Mutating a nanobody against a JAB domain-containing protein

The target, a JAB domain-containing protein from Myxococcaceae: MRKVTSLVFRRPNGGQVAVSECVVQLLIRHRQIKDRDHEAGGVLLGRCIVDSENIVVDQASEPTGSDIRSRFRFFRSKSPAQRLVDDAWASSNGTMNYLGEWHSHPETHPHPSTVDLENWRWIASRAVLEQNFLLFLIVGIVSTQIWELDRHHMTVQQLQPVSFSA

The starting nanobody and first template, numbered sequentially along the chain: EVQLVESGGGLVQPGGSLRLSCAASGSLENIFSKAWYRQAPGKGRELVAGITAFGSTEYADSVKGRFTISRDNAKNTLYLQMNSLRPEDTAVYYCAFLKFNPRRGLFDNYWGQGTLVTVSS

The two are predicted to dock like this:
Amino acid sequence: MRKVTSLVFRRPNGGQVAVSECVVQLLIRHRQIKDRDHEAGGVLLGRCIVDSENIVVDQASEPTGSDIRSRFRFFRSKSPAQRLVDDAWASSNGTMNYLGEWHSHPETHPHPSTVDLENWRWIASRAVLEQNFLLFLIVGIVSTQIWELDRHHMTVQQLQPVSFSA
Amino acid sequence: EVQLVESGGGLVQPGGSLRLSCAASGSLENIFSKAWYRQAPGKGRELVAGITAFGSTEYADSVKGRFTISRDNAKNTLYLQMNSLRPEDTAVYYCAFLKFNPRRGLFDNYWGQGTLVTVSS
């Protein structure tokens, strides 16, 4: 029996992004393994750790079976799970922040498409956030990859994983 | 806060054409994407065509080459030109807008009431 643990990535500024175990388990459930699997996606919520460059991804939303999806992330309806995540954000008095988004790809090792990059920059230009970054995560068949967008320069950089004992 | 009204549906013979329109009103800032969906009797709602804020388009395989999505941002109107219509295109067609909430980082769906397209001889 294999235990699922957190994922950790290195930021360009030397800090780390930790994706909590519960989020990793959620992402694994939505891998597009079969040809007919639909794209899944949602928002990432978490915390910027005080006096550090470290970020924790504490929660993520996930789609319901009624969501209508495409490669352009059209028509994500609010699910009961998404509403609970939204309520947790509201009830946290702003300590749980919108960090960015995740979605799945049917590739073994995913890479963002041109459309993904356009969408990410569009979101980044409109989001009203205190932090100068957004995180975008793609769940592939084998690997999960994460990118950090710098909102000052609108540049996107893939974060490198930091090994942890599994 | 976004209101969508479809028009242009009706009865048409196979091989014919229709142009659907979707008039949008209300708070139209931060619209990420716009799309046409359809729902045939006894079936789920499916994407027909979509267009992003940057003009990138997507079409269902069943309509590629026959349908064209377009928009007129000055008139806040989304269009679907449907050519070479087939009986299997018979459905209620829905206009949908996906709006980004910049403070919450969330997307909201807005739907019209739909317009019926019937393709029958």

All structures and binding effects here are model predictions, so experiments might show otherwise.

Variant 1. Could Ile31→Pro in CDR1, with Ala96→Gly in CDR3, cost the binder some grip? Result: Yes, the predicted grip loosens sharply. Ile31 only grazes the target's Trp122 and Ala96 makes no steady contact, yet the variant finds no reliable pose. Altered backbone flexibility could be responsible, at either position.

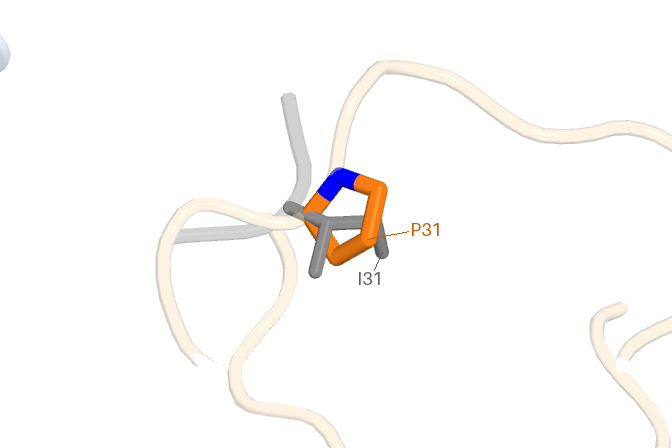
Ile31→Pro overlaid on the template's pose, with old side chains gray, new ones orange and target residues blue in the close-ups, though none is near enough to draw here. In every panel, a dashed line is a polar contact in that particular model; only those that persist from model to model count as bonds in the text.

Variant 2. Is Asn109→Gln in CDR3 bad news for binding? Result: No, the prediction is neutral. The longer amide trades packing on the target's Phe75 for Phe74 and keeps the hydrogen bond to the Arg76 backbone, which may be why either length serves. The template stays.

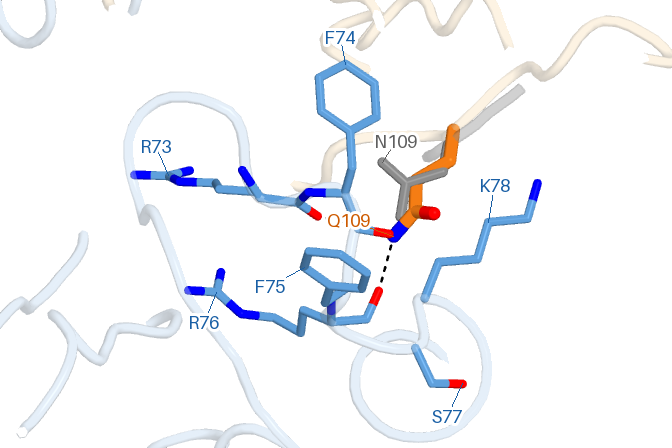
Asn109→Gln beside target residues Phe74, Phe75 and Arg76.

Variant 3. Would Phe54→Leu in CDR2, with Gly105→Pro in CDR3, be expected to raise or lower binding? Result: Raise it, most likely. Leucine packs against the target's Glu118 and Trp122, as phenylalanine did. Proline rests on the target's Tyr98 and Leu129, where glycine only brushed Val43 and Tyr98. That added nonpolar contact may help, but neither mutation is tested alone. Both enter the template.

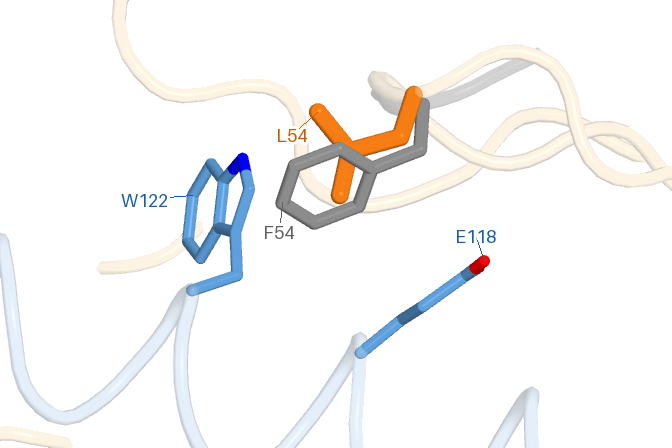
Phe54→Leu beside target residues Glu118 and Trp122.

Variant 4. Is it fair to say that Thr52→Trp in CDR2 outperforms the template? Result: Yes, its predicted binding is better. In the template, threonine hardly reaches the target's Asn119, while tryptophan lies against Arg71, Phe72, Val115 and Asn119. The broad ring seems to fill space that a small side chain leaves empty. The binder's Tyr37 also gains a hydrogen bond to the target's Ser70, although Asn109 loses its bond to Arg76. Trp52 is carried forward.

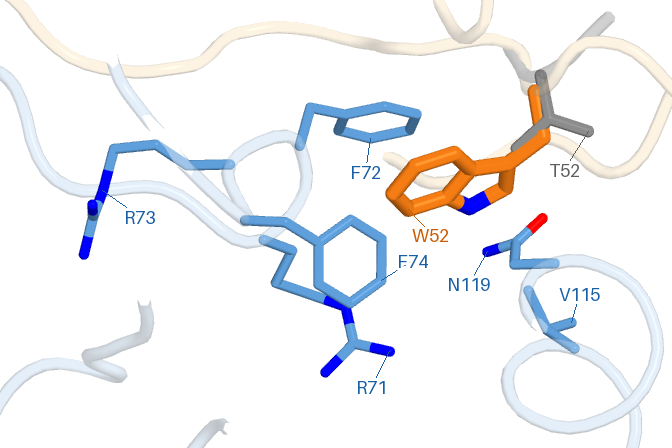
Thr52→Trp among target residues Arg71, Phe72, Val115 and Asn119.

Variant 5. Were the binder to carry Glu58→Asp in CDR2, how would it fare? Result: Likely on par with the template. The shorter acid still packs on the target's Phe72 but gives up a salt bridge to Arg71, suggesting that this charge pair contributes little. Glu58 stays.

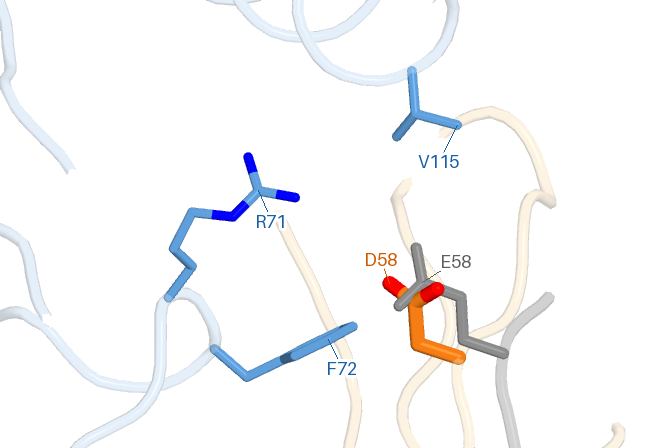
Glu58→Asp near target residues Arg71 and Phe72.

Variant 6. Could Asn30→Ile in CDR1, with Arg103→Ser in CDR3, weaken the binder's hold? Result: Yes, the modelled hold weakens greatly. Asn30 hydrogen-bonds to the target's Arg126, and Arg103 leans on its Val128, but the variant has no dependable pose. Isoleucine's side chain cannot hydrogen-bond and serine offers little packing surface, so either loss could matter.

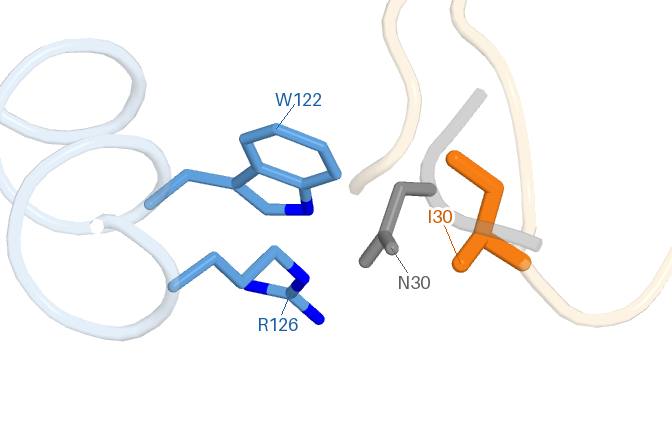
Asn30→Ile overlaid on the template's pose near target residues Trp122 and Arg126.

Variant 7. Does Phe32→Leu in CDR1 spell trouble for binding? Result: No, predicted binding is about the same. Leucine keeps the contacts with the target's Asn119 and Trp122 while letting go of Ile123. A smaller hydrophobic side chain apparently suffices, but the template retains Phe32.

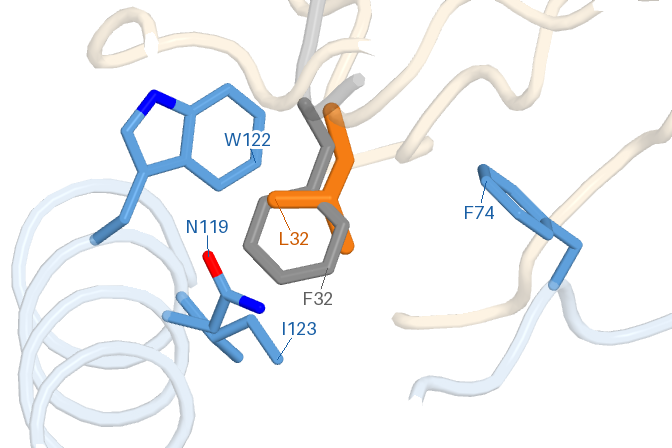
Phe32→Leu beside target residues Asn119, Trp122 and Ile123.

Variant 8. Relative to the template, should Ile51→Val in CDR2, with Phe107→Glu in CDR3, raise or lower binding? Result: Lower it a great deal, most likely. Either residue at 51 merely skims the target's Phe72. Phe107 packs against the target's Phe74, Glu101 and Ile123, whereas glutamate just grazes Arg76. The pose shifts, and the binder's Tyr37 and Arg45 leave the target's Ile68. An acid plausibly suits this largely nonpolar, partly acidic spot poorly, though the mutations are not separated.

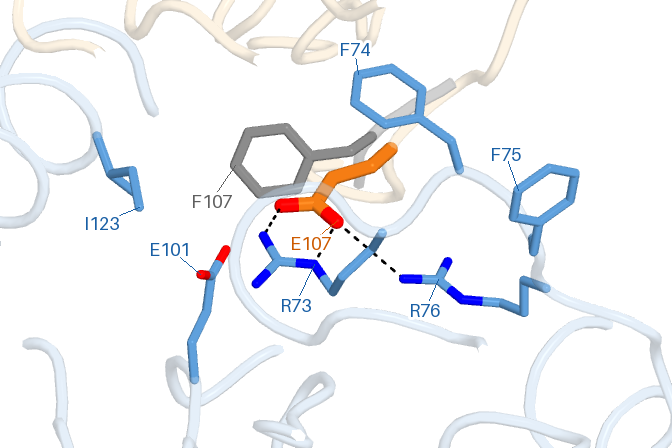
Phe107→Glu with target residues Phe74, Arg76, Glu101 and Ile123.

Variant 9. Does Gly50→Ser in CDR2, with Phe107→Ile in CDR3, beat the template? Result: No, it is predicted to do far worse. No trustworthy pose emerges. Isoleucine is hydrophobic but may not replace the flat ring's packing on the target's Phe74, Glu101 and Ile123. Alternatively, serine may crowd the place where Gly50 lightly meets the target's Phe72.

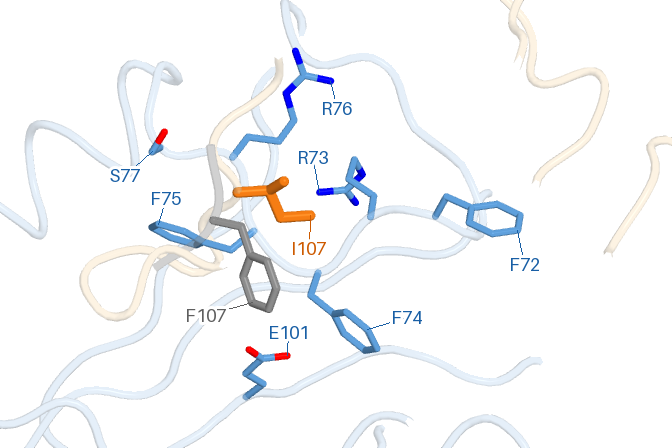
Phe107→Ile overlaid on the template's pose near target residues Phe74, Arg76 and Glu101.

Variant 10. How would the binder fare with Ile31→Pro alone? Result: Likely far worse than the template. Again there is no reliable pose, so proline is enough to do the damage in this template. Losing a faint touch on the target's Trp122 hardly explains it. Proline may instead distort CDR1, whose Asn30 and Phe32 both engage the target.

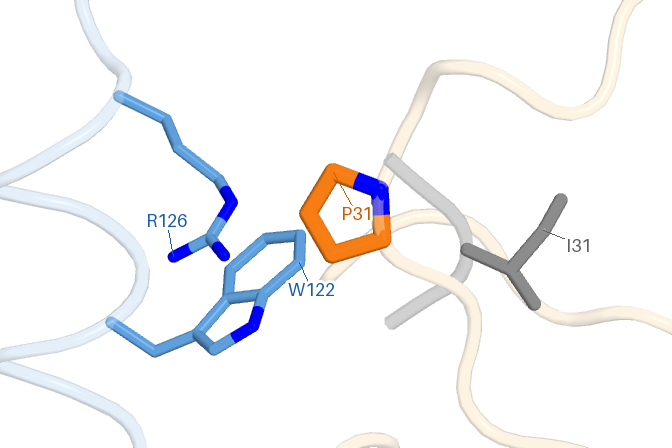
Ile31→Pro overlaid on the template's pose near target residues Trp122 and Arg126.

Variant 11. Could Glu58→Ala in CDR2, with Pro105→Gln in CDR3, cost the binder some grip? Result: No, the predicted grip tightens. Position 58 gives up its salt bridge with the target's Arg71 and packs on Phe74 instead of Phe72. Glutamine preserves proline's contacts with the target's Tyr98 and Leu129 and adds a hydrogen bond to the Val128 backbone. The binder's Ser33 also gains one to the target's Arg73 backbone. These bonds may help, but the credit cannot be divided between the mutations. Both join the template.

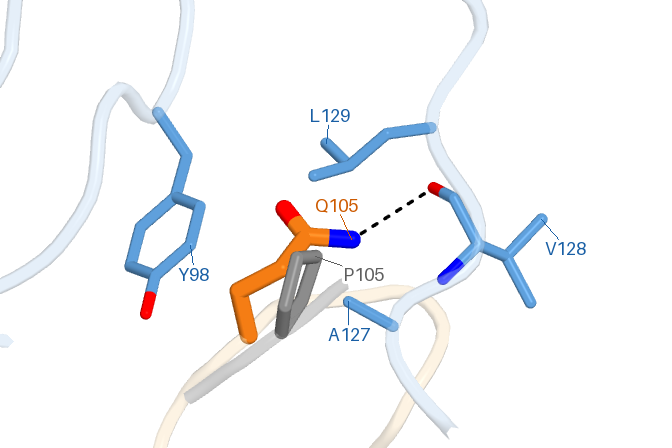
Pro105→Gln beside target residues Tyr98, Val128 and Leu129.

Variant 12. Is Phe32→Tyr in CDR1 bad news for binding? Result: Yes, predicted binding suffers badly. Phenylalanine nestles among the target's Arg73, Asn119, Trp122 and Ile123, while tyrosine makes no lasting contact. The pose moves, and the binder's Ser33 and Tyr37 lose their hydrogen bonds. Since leucine was tolerated earlier, the site probably lacks room or a partner for the added hydroxyl.

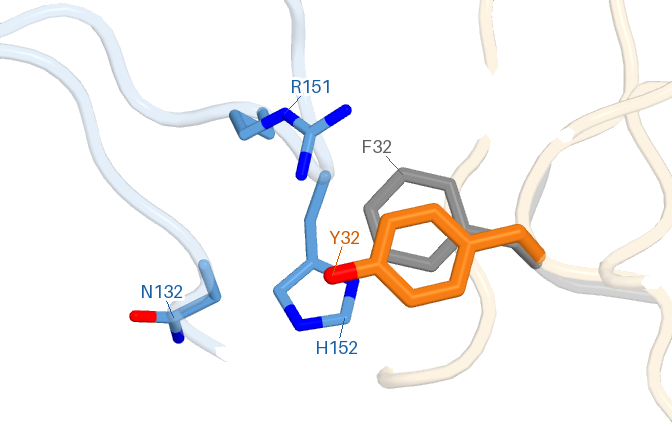
Phe32→Tyr, with the template laid onto the variant's pose, near target residues Asn132, Arg151 and His152.

Variant 13. Would Ile31→Asp in CDR1, with Gly50→Met in CDR2, be expected to raise or lower binding? Result: Lower it steeply, most likely. The original residues only brush the target's Trp122 and Phe74, respectively, yet the variant has no convincing pose. Lost contacts explain little here. A charge at 31 might unsettle the loop, or bulk at 50 might obstruct the target.

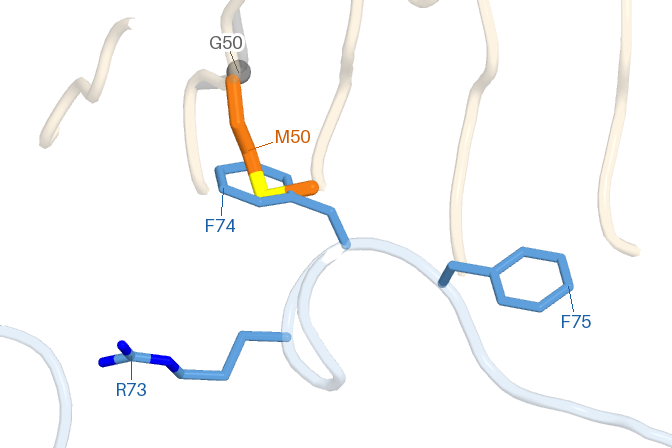
Gly50→Met overlaid on the template's pose near target residues Arg73, Phe74 and Phe75.

Variant 14. Is it fair to say that Pro102→Trp in CDR3 outperforms the template? Result: No, it falls far short in the prediction. Pro102 makes a backbone-to-backbone hydrogen bond with the target's Val128. Tryptophan packs against that valine but loses the bond, and the binder's Arg103 loses its contact there too. Proline's rigidity may be what keeps the loop aligned.

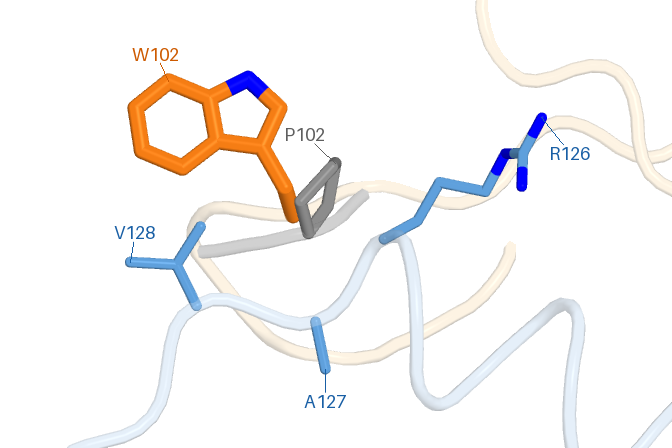
Pro102→Trp beside target residues Arg126, Ala127 and Val128.

Variant 15. Were the binder to carry Pro102→Lys, how would it fare? Result: Likely far worse than the template. In place of the backbone pairing with the target's Val128, there is no settled pose at all. Two very different replacements give large losses, supporting the idea that proline shapes the loop.

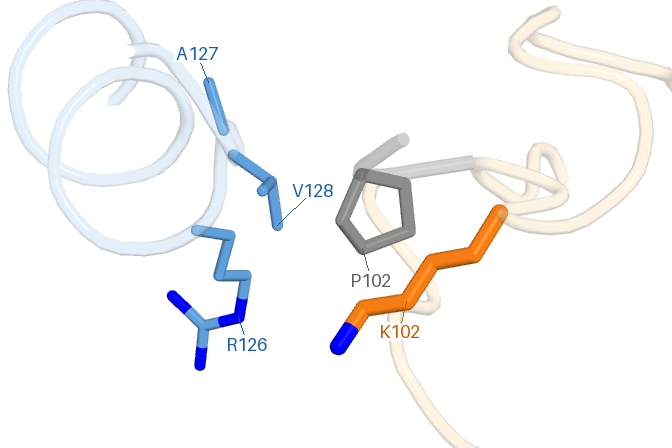
Pro102→Lys overlaid on the template's pose near target residues Arg126, Ala127 and Val128.

Variant 16. Could Phe100→Leu with Leu106→Gly, both in CDR3, loosen the binder's hold? Result: Yes, the modelled hold loosens greatly. Leu100 retains the target's Trp122 and Arg126 but loses Ile123 and Ala127. Glycine abandons Leu106's packing on the target's Ala81, Gln82 and Val85. Both mutations strip away nonpolar surface, and either or both could account for the drop.

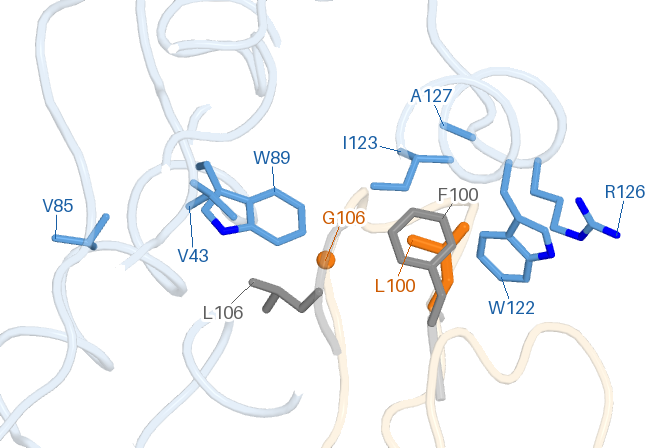
Phe100→Leu and Leu106→Gly with target residues Val85, Trp122, Ile123, Arg126 and Ala127.

The best design is variant 11, predicted to bind far better than the start. It carries Thr52→Trp, Phe54→Leu, Glu58→Ala and Gly105→Gln.

Its sequence: EVQLVESGGGLVQPGGSLRLSCAASGSLENIFSKAWYRQAPGKGRELVAGIWALGSTAYADSVKGRFTISRDNAKNTLYLQMNSLRPEDTAVYYCAFLKFNPRRQLFDNYWGQGTLVTVSS

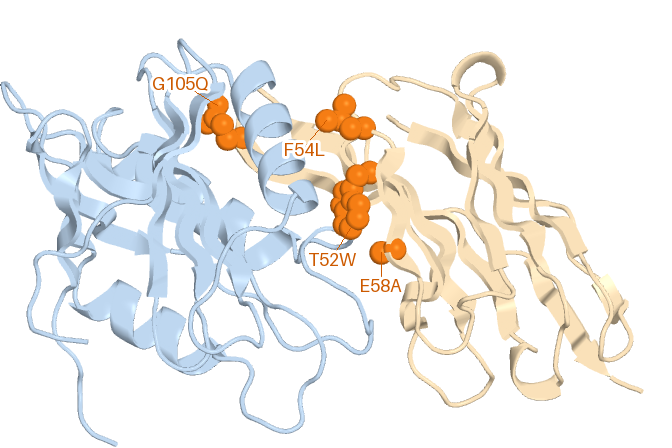
The final complex, with the target pale blue, the binder pale orange and side chains that differ from the start as orange spheres.

For this target, the predictions favor nonpolar side chains along the helix bearing Asn119, Trp122 and Ile123, supplied by the binder's Phe32 (or leucine) and Phe100. They favor a large ring at binder position 52, bridging that helix and the target's loop around Phe74; Trp52 is the only gain traced to a single mutation. In CDR3 they favor Pro102 and Gln105 for hydrogen bonds to the target's Val128 backbone, with Leu106 and Phe107 for packing, although the evidence for 105, 106 and 107 comes from paired mutations, as does that for 100.

Binder position 109 accepts either amide, and 58 needs no charge. The predictions argue against proline at 31, tyrosine at 32 and replacing Pro102. Less conclusively, they discourage enlarging Gly50, putting a charge at 31 or 107, and giving up Asn30 and Arg103 together.